The target is a PEP-CTERM sorting domain-containing protein from Duganella.

Target sequence: MAALLSATASAANQQYHLSYTSSSLYGGSPWVVEADFTGQSEGDLIRQLQFSSLKIGGTSINSIDSAVPMYGDFGEAILSFSGKSNDFWLYGRQGAGVSASLRSYTAEAGREPDQLNAVLYFANGDGSTDEVGLSDFNLNASWTVTAVPEPETYTMLLLGLGTIILRGRRGKK

Starting minibinder: SDFSPKQQKFLKDLKVHGEHDIILESLKYMKRKGRSEEKIRENAKLLVKMLAKDYGLSDEEIEEVVDEIMKEVQ

This is the structural model for those sequences.
Amino acid sequence: MAALLSATASAANQQYHLSYTSSSLYGGSPWVVEADFTGQSEGDLIRQLQFSSLKIGGTSINSIDSAVPMYGDFGEAILSFSGKSNDFWLYGRQGAGVSASLRSYTAEAGREPDQLNAVLYFANGDGSTDEVGLSDFNLNASWTVTAVPEPETYTMLLLGLGTIILRGRRGKK
Amino acid sequence: SDFSPKQQKFLKDLKVHGEHDIILESLKYMKRKGRSEEKIRENAKLLVKMLAKDYGLSDEEIEEVVDEIMKEVQ
Repeated sequence: MAALLSATASAANQQYHLSYTSSSLYGGSPWVVEADFTGQSEGDLIRQLQFSSLKIGGTSINSIDSAVPMYGDFGEAILSFSGKSNDFWLYGRQGAGVSASLRSYTAEAGREPDQLNAVLYFANGDGSTDEVGLSDFNLNASWTVTAVPEPETYTMLLLGLGTIILRGRRGKK
Repeated sequence: SDFSPKQQKFLKDLKVHGEHDIILESLKYMKRKGRSEEKIRENAKLLVKMLAKDYGLSDEEIEEVVDEIMKEVQ
């Protein structure tokens, strides 16, 4: 029983939430970067990234491509709990008029990498695009990655509660 | 010309947004680390596909853009 449950959990990617508040400012204010994604953790690293939502500076992006490794030292796009071993670049869009790029990576030992770069692109009616972005060259301590239970997990919890309720009804005189 | 108008706009936008230099830095890094040209080209294709998604490029047009970028890695 335990081996079967463990194998089932290993086969399904875990849900994660990223939160980060930039040190760099735009218009006198930091940007907040939030993302929802799934992946498989291995120590500090999360692999097999699939992003479902992204919010940059208050702008929501809900159509997000598969993340691509920038340098590929890990063989795939990587996001880390600590923020110190990232290697990902992703691009997304919101309707026809807004798109976004988010990347974070470390190139080589002994280099000062661009730890996080976030850009929003706004399409103009004349065919041009306005670009608004910022970079943090040192990821600050607000980088936070938390595990979030998947909806399938909530379904199993609800089935368990339903069983308890049914047993409780039988326990009535 | 050698490139369609859609390919030309994509390549121009890559340079305007500074993404062209970033892609080249990544690919040249991979070459210095001794990765095969095939693996370097596969990563270049992933980057181009991601960035070009809304430009309406065909698969063949994507391959042509990747080939052009790969010429600069030498």

All structures and binding outcomes here are computed predictions, not measurements.

Q: Tell me what the binder mutations R35M and M50V do to predicted affinity for the target.

A: They lower it sharply. In the starting binder, loop residue R35 forms a salt bridge with target D73 and hydrogen-bonds to the backbone of Y71 and G72. M50, in helix 3, rests against target V68, W89, L90 and Y91. The mutant cannot be placed reliably, so blaming the lost charge or the shorter side chain is only inference.

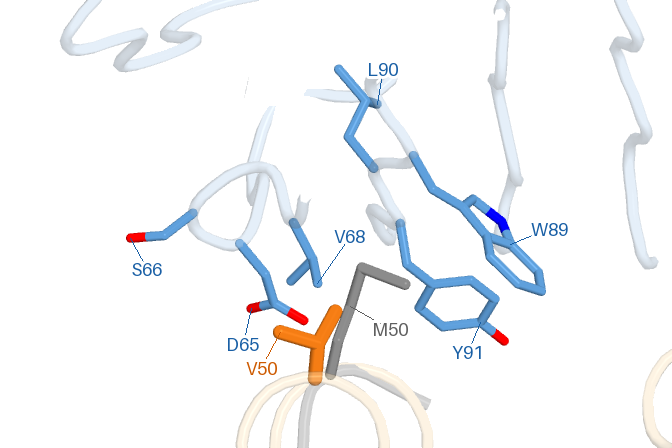
M50V, overlaid on the starting pose near target V68, W89 and Y91, with the old side chain gray, the new one orange and target residues blue. Dashes in these pictures mark polar contacts in a single prediction; the text counts only contacts that most of the models share.

Q: Is the target predicted to be bound less tightly after R35N and M50S?

A: Yes, less tightly. Binder N35 finds no lasting partner, while S50 trades the hydrophobic patch around target W89 for hydrogen bonds with D65 and R93. Either mutation could be responsible, and the starting design remains the current lead.

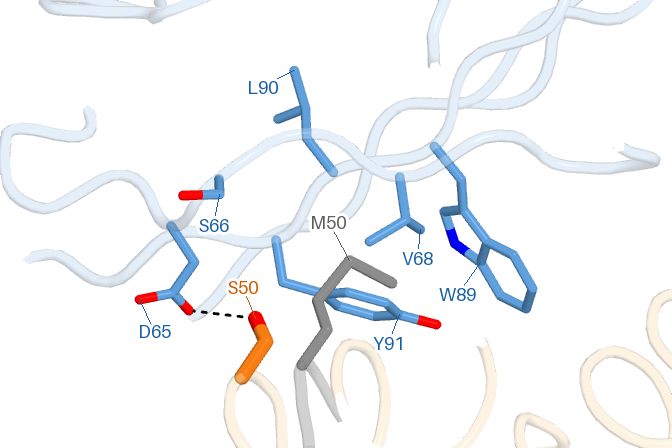
M50S near target D65, V68 and W89.

Q: Rate N43H for predicted binding: helps, hurts, or neutral?

A: It helps, and this mutant becomes the current lead. Binder N43, in helix 3, hydrogen-bonds to the backbone of target P69. Histidine keeps that bond, adds one to the backbone of target M70 and leans on the proline. Its ring probably fits this loop more snugly.

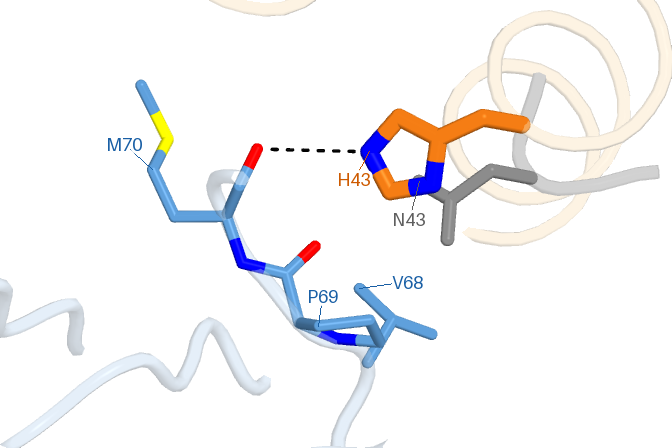
N43H beside target V68, P69 and M70.

Q: Consider R35Y with D54L. Does the pair raise, lower, or preserve modelled binding?

A: It lowers it greatly. Binder Y35 still bonds to the backbone of target G72 but cannot form the salt bridge with D73. In another binder loop, L54 touches target S99, whereas aspartate pairs with R93. Losing both charge pairs is the likely cost.

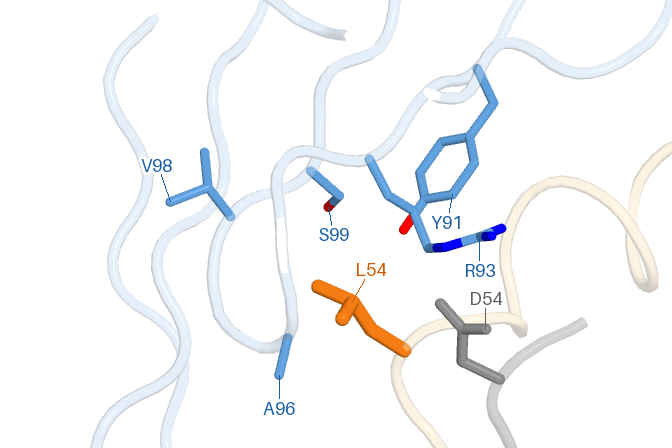
D54L near target R93 and S99.

Q: Tell me what S26Q and R35Q do to computed affinity.

A: They lower it steeply. The small S26, in binder helix 2, bonds to the backbone of target M70 and sits against Y71. Glutamine may be too long there, and at position 35 it lacks the charge that suits target D73. With no dependable pose for the mutant, both explanations are tentative.

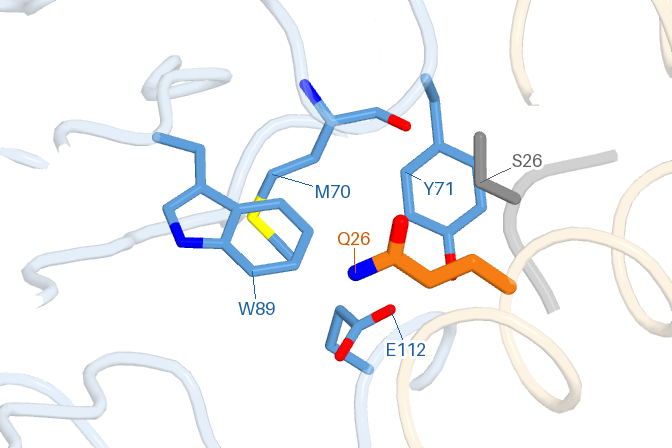
S26Q near target M70 and Y71.

Q: Should we expect the target to be bound less tightly after L47F and D54E?

A: No, the prediction is tighter binding, and both mutations join the current lead. In binder helix 3, F47 reaches target V68 as well as the W89 that leucine touches. E54 preserves the salt bridge with target R93. Fuller hydrophobic packing with the charge retained is a plausible reason, though neither mutation is tested alone.

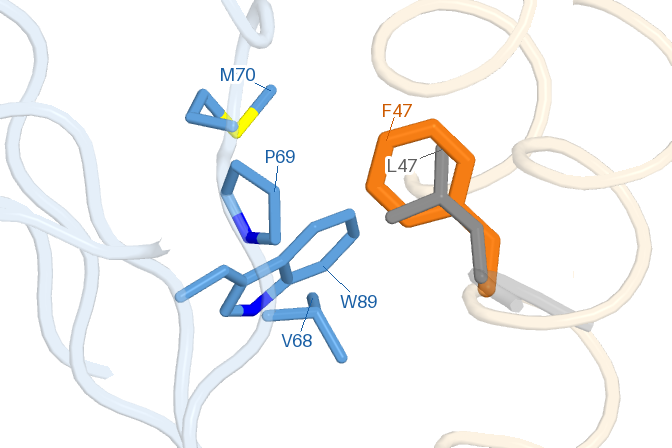
L47F beside target V68 and W89.

Q: Rate E19L for modelled affinity: helps, hurts, or neutral?

A: Roughly neutral, so the current lead stands. This helix 2 position loses its hydrogen bond to target Y121 but stays against W89. The bond may be worth little, or leucine's nonpolar surface may compensate.

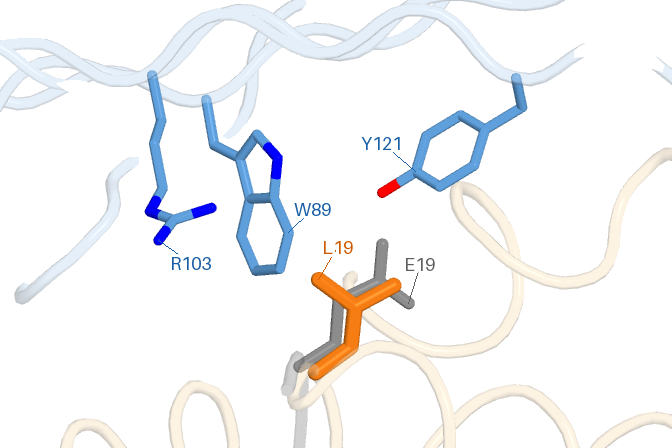
E19L near target W89 and Y121.

Q: Consider H17M together with E19L. Do they raise, lower, or preserve predicted binding?

A: They raise it, and both are carried forward. In binder helix 1, M17 gives up histidine's hydrogen bond to target E131, stays on Y121 and adds T129. L19 again lies against target W89. Since E19L alone is neutral, the flexible, nonpolar methionine probably supplies the gain, perhaps with help from leucine.

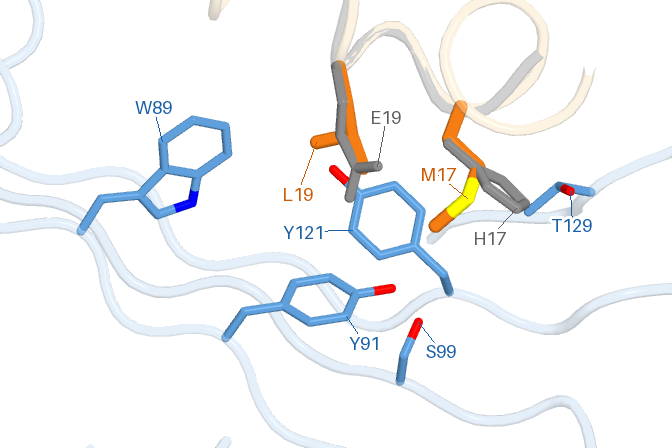
H17M and E19L near target W89, Y121 and T129, with the old binder overlaid on the new pose.

Q: Tell me what R35H and L51R do to expected affinity.

A: They lower it by a wide margin. Binder H35 loses arginine's hold on target Y71, G72 and D73. In helix 3, L51 covers target W89 and Y91, while R51 contacts only Y91, with a hydrogen bond. Releasing the loop and placing a charge at a hydrophobic site may both contribute.

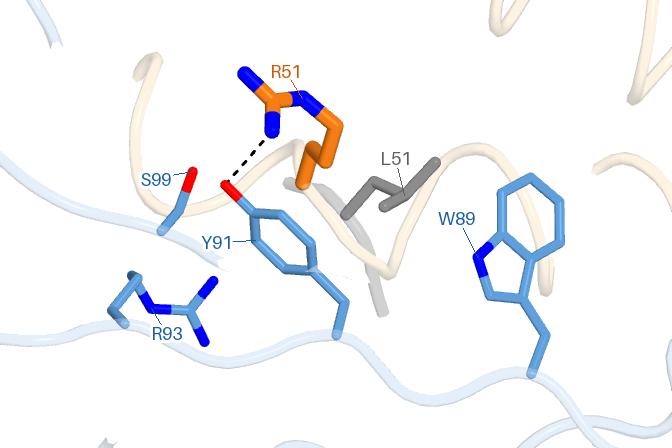
L51R near target W89, Y91 and R93.

Q: Will the modelled target be bound less tightly after S26N and K53Q?

A: Yes, less tightly. Binder N26 bonds to target Y71 instead of the M70 backbone, and nearby binder residues E25 and Y29 lose their hydrogen bonds to target Y71 and D73. Q53, in helix 3, touches target D65 without lysine's salt bridge. The disturbance around position 26 may matter, but the two effects are not separated.

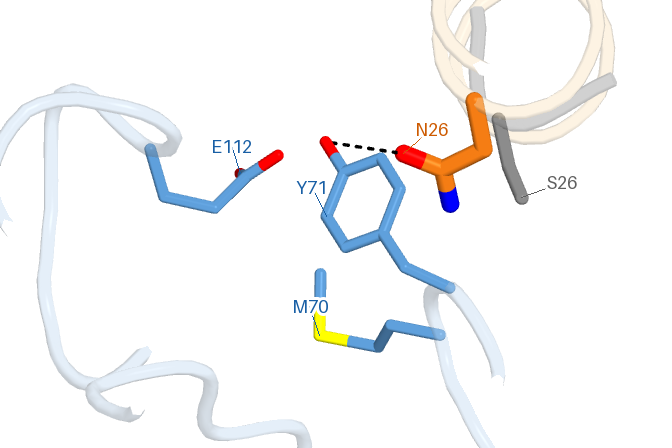
S26N beside target M70, Y71 and E112.

Q: Rate K53H for computed binding: helps, hurts, or neutral?

A: About neutral, and it is not kept. Histidine replaces the salt bridge to target D65 with a hydrogen bond and close packing, which suggests that a full positive charge is optional here.

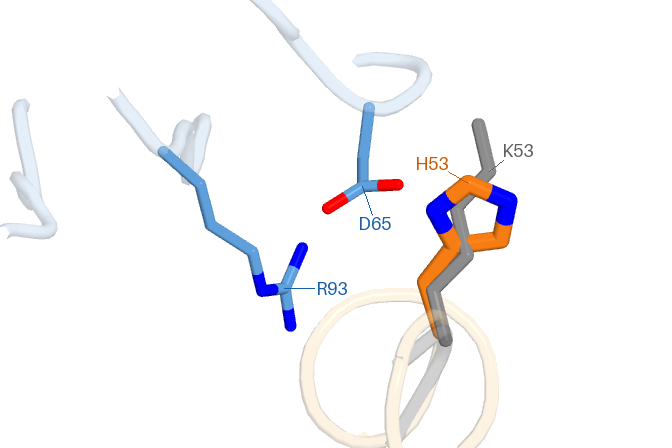
K53H near target D65 and R93.

Q: Consider V16S with R35F. Is the pair predicted to raise, lower, or preserve binding?

A: To lower it, and by a lot. Binder V16, in helix 1, rests on target S128 and T129, whereas serine only grazes E131. F35 merely brushes target Y71 and G72, with none of arginine's polar bonds. Every mutant lacking R35 so far fares worse, which points to that residue, although each carries a second mutation.

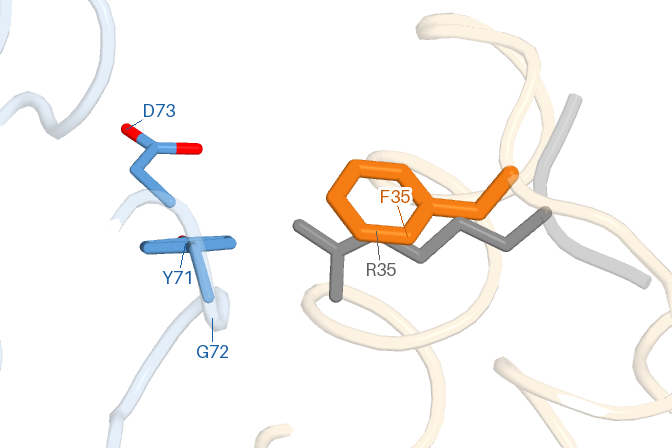
R35F beside target Y71, G72 and D73.

Q: Tell me what L46W and E54Y do to predicted affinity.

A: They lower it. In binder helix 3, W46 settles against target P69, which leucine hardly reaches. Y54 stays beside target R93 and bonds to S63, but the salt bridge is gone. The new contacts may not repay that loss, or tryptophan's bulk may carry its own cost.

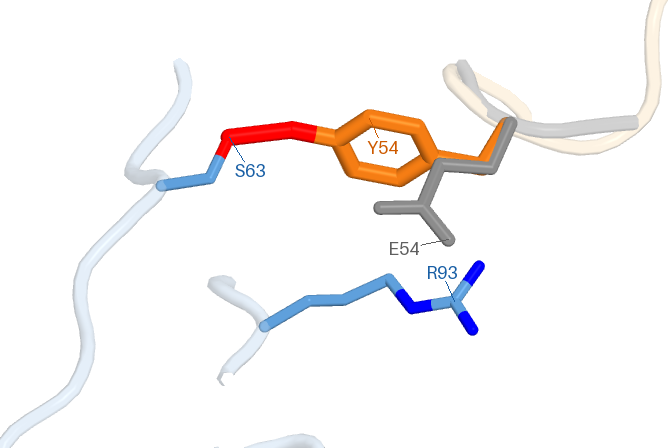
E54Y near target S63 and R93.

Q: Is the target expected to be bound less tightly after L19F and E25R?

A: No, about equally tightly, and the current lead is unchanged. Binder F19 extends from target W89 to Y91, S101 and Y121. In helix 2, R25 keeps contact with target E112 but loses Y71, and binder Y29 loses its bond to target D73. Gains and losses may cancel, or neither may matter much.

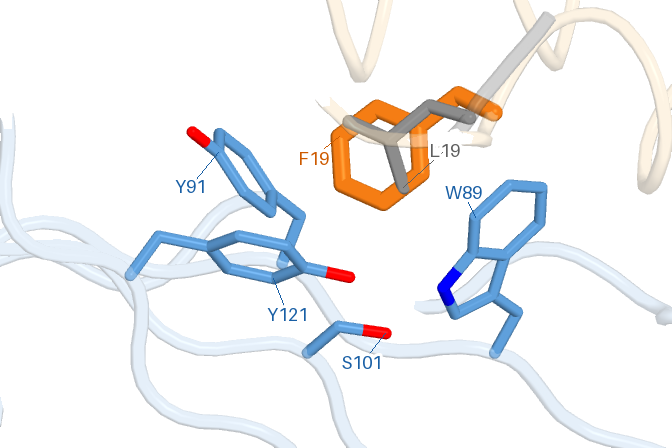
L19F among target W89, Y91, S101 and Y121.

Q: Rate I22M with L51R for predicted binding: helps, hurts, or neutral?

A: It hurts badly. Binder M22, in helix 2, touches target W89 and R103 just as isoleucine does, while R51 again leaves W89. Binder E25 and R32 also lose hydrogen bonds to the target. Both mutants containing L51R drop steeply, making it the likelier cause, though I22M is not cleared.

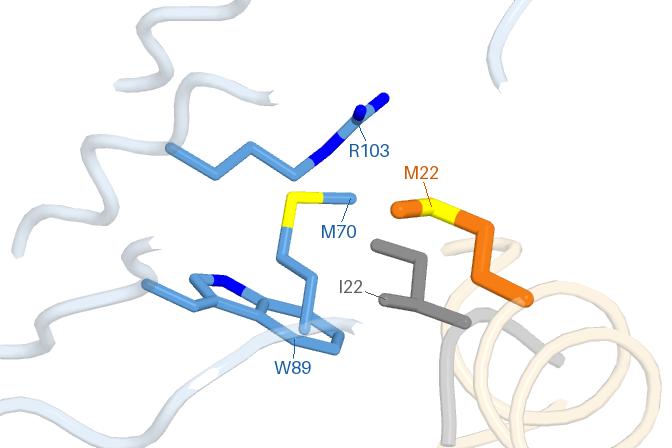
I22M near target M70, W89 and R103.

Q: Which design comes out best overall?

A: The one carrying H17M, E19L, N43H, L47F and D54E. It has a confidently modelled interface and is predicted to bind far better than the start.

Final sequence: SDFSPKQQKFLKDLKVMGLHDIILESLKYMKRKGRSEEKIREHAKLFVKMLAKEYGLSDEEIEEVVDEIMKEVQ

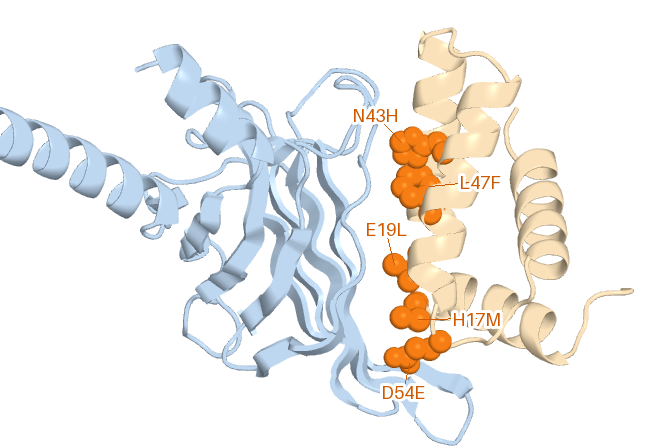
The whole final complex, with the target pale blue, the binder pale orange and side chains that differ from the start as orange spheres.

Q: What does this target want from a binder?

A: The predictions favor hydrophobic cover over target W89 and its neighbors V68 and Y91, supplied by binder L19, I22, I23, F47, M50 and L51. They also favor methionine at binder position 17, against target Y121 and T129, and histidine at 43, against target P69.

Around that core, they favor matched polar groups: arginine at binder position 35 for target D73 and the adjoining backbone, a small serine at 26 for the target M70 backbone, and an acid at 54 for target R93. Binder positions 19 and 53 appear more forgiving.

The predictions argue against replacing binder R35, shrinking M50, enlarging S26, putting arginine at 51 or removing the charge at 54, though all these warnings rest on paired mutations.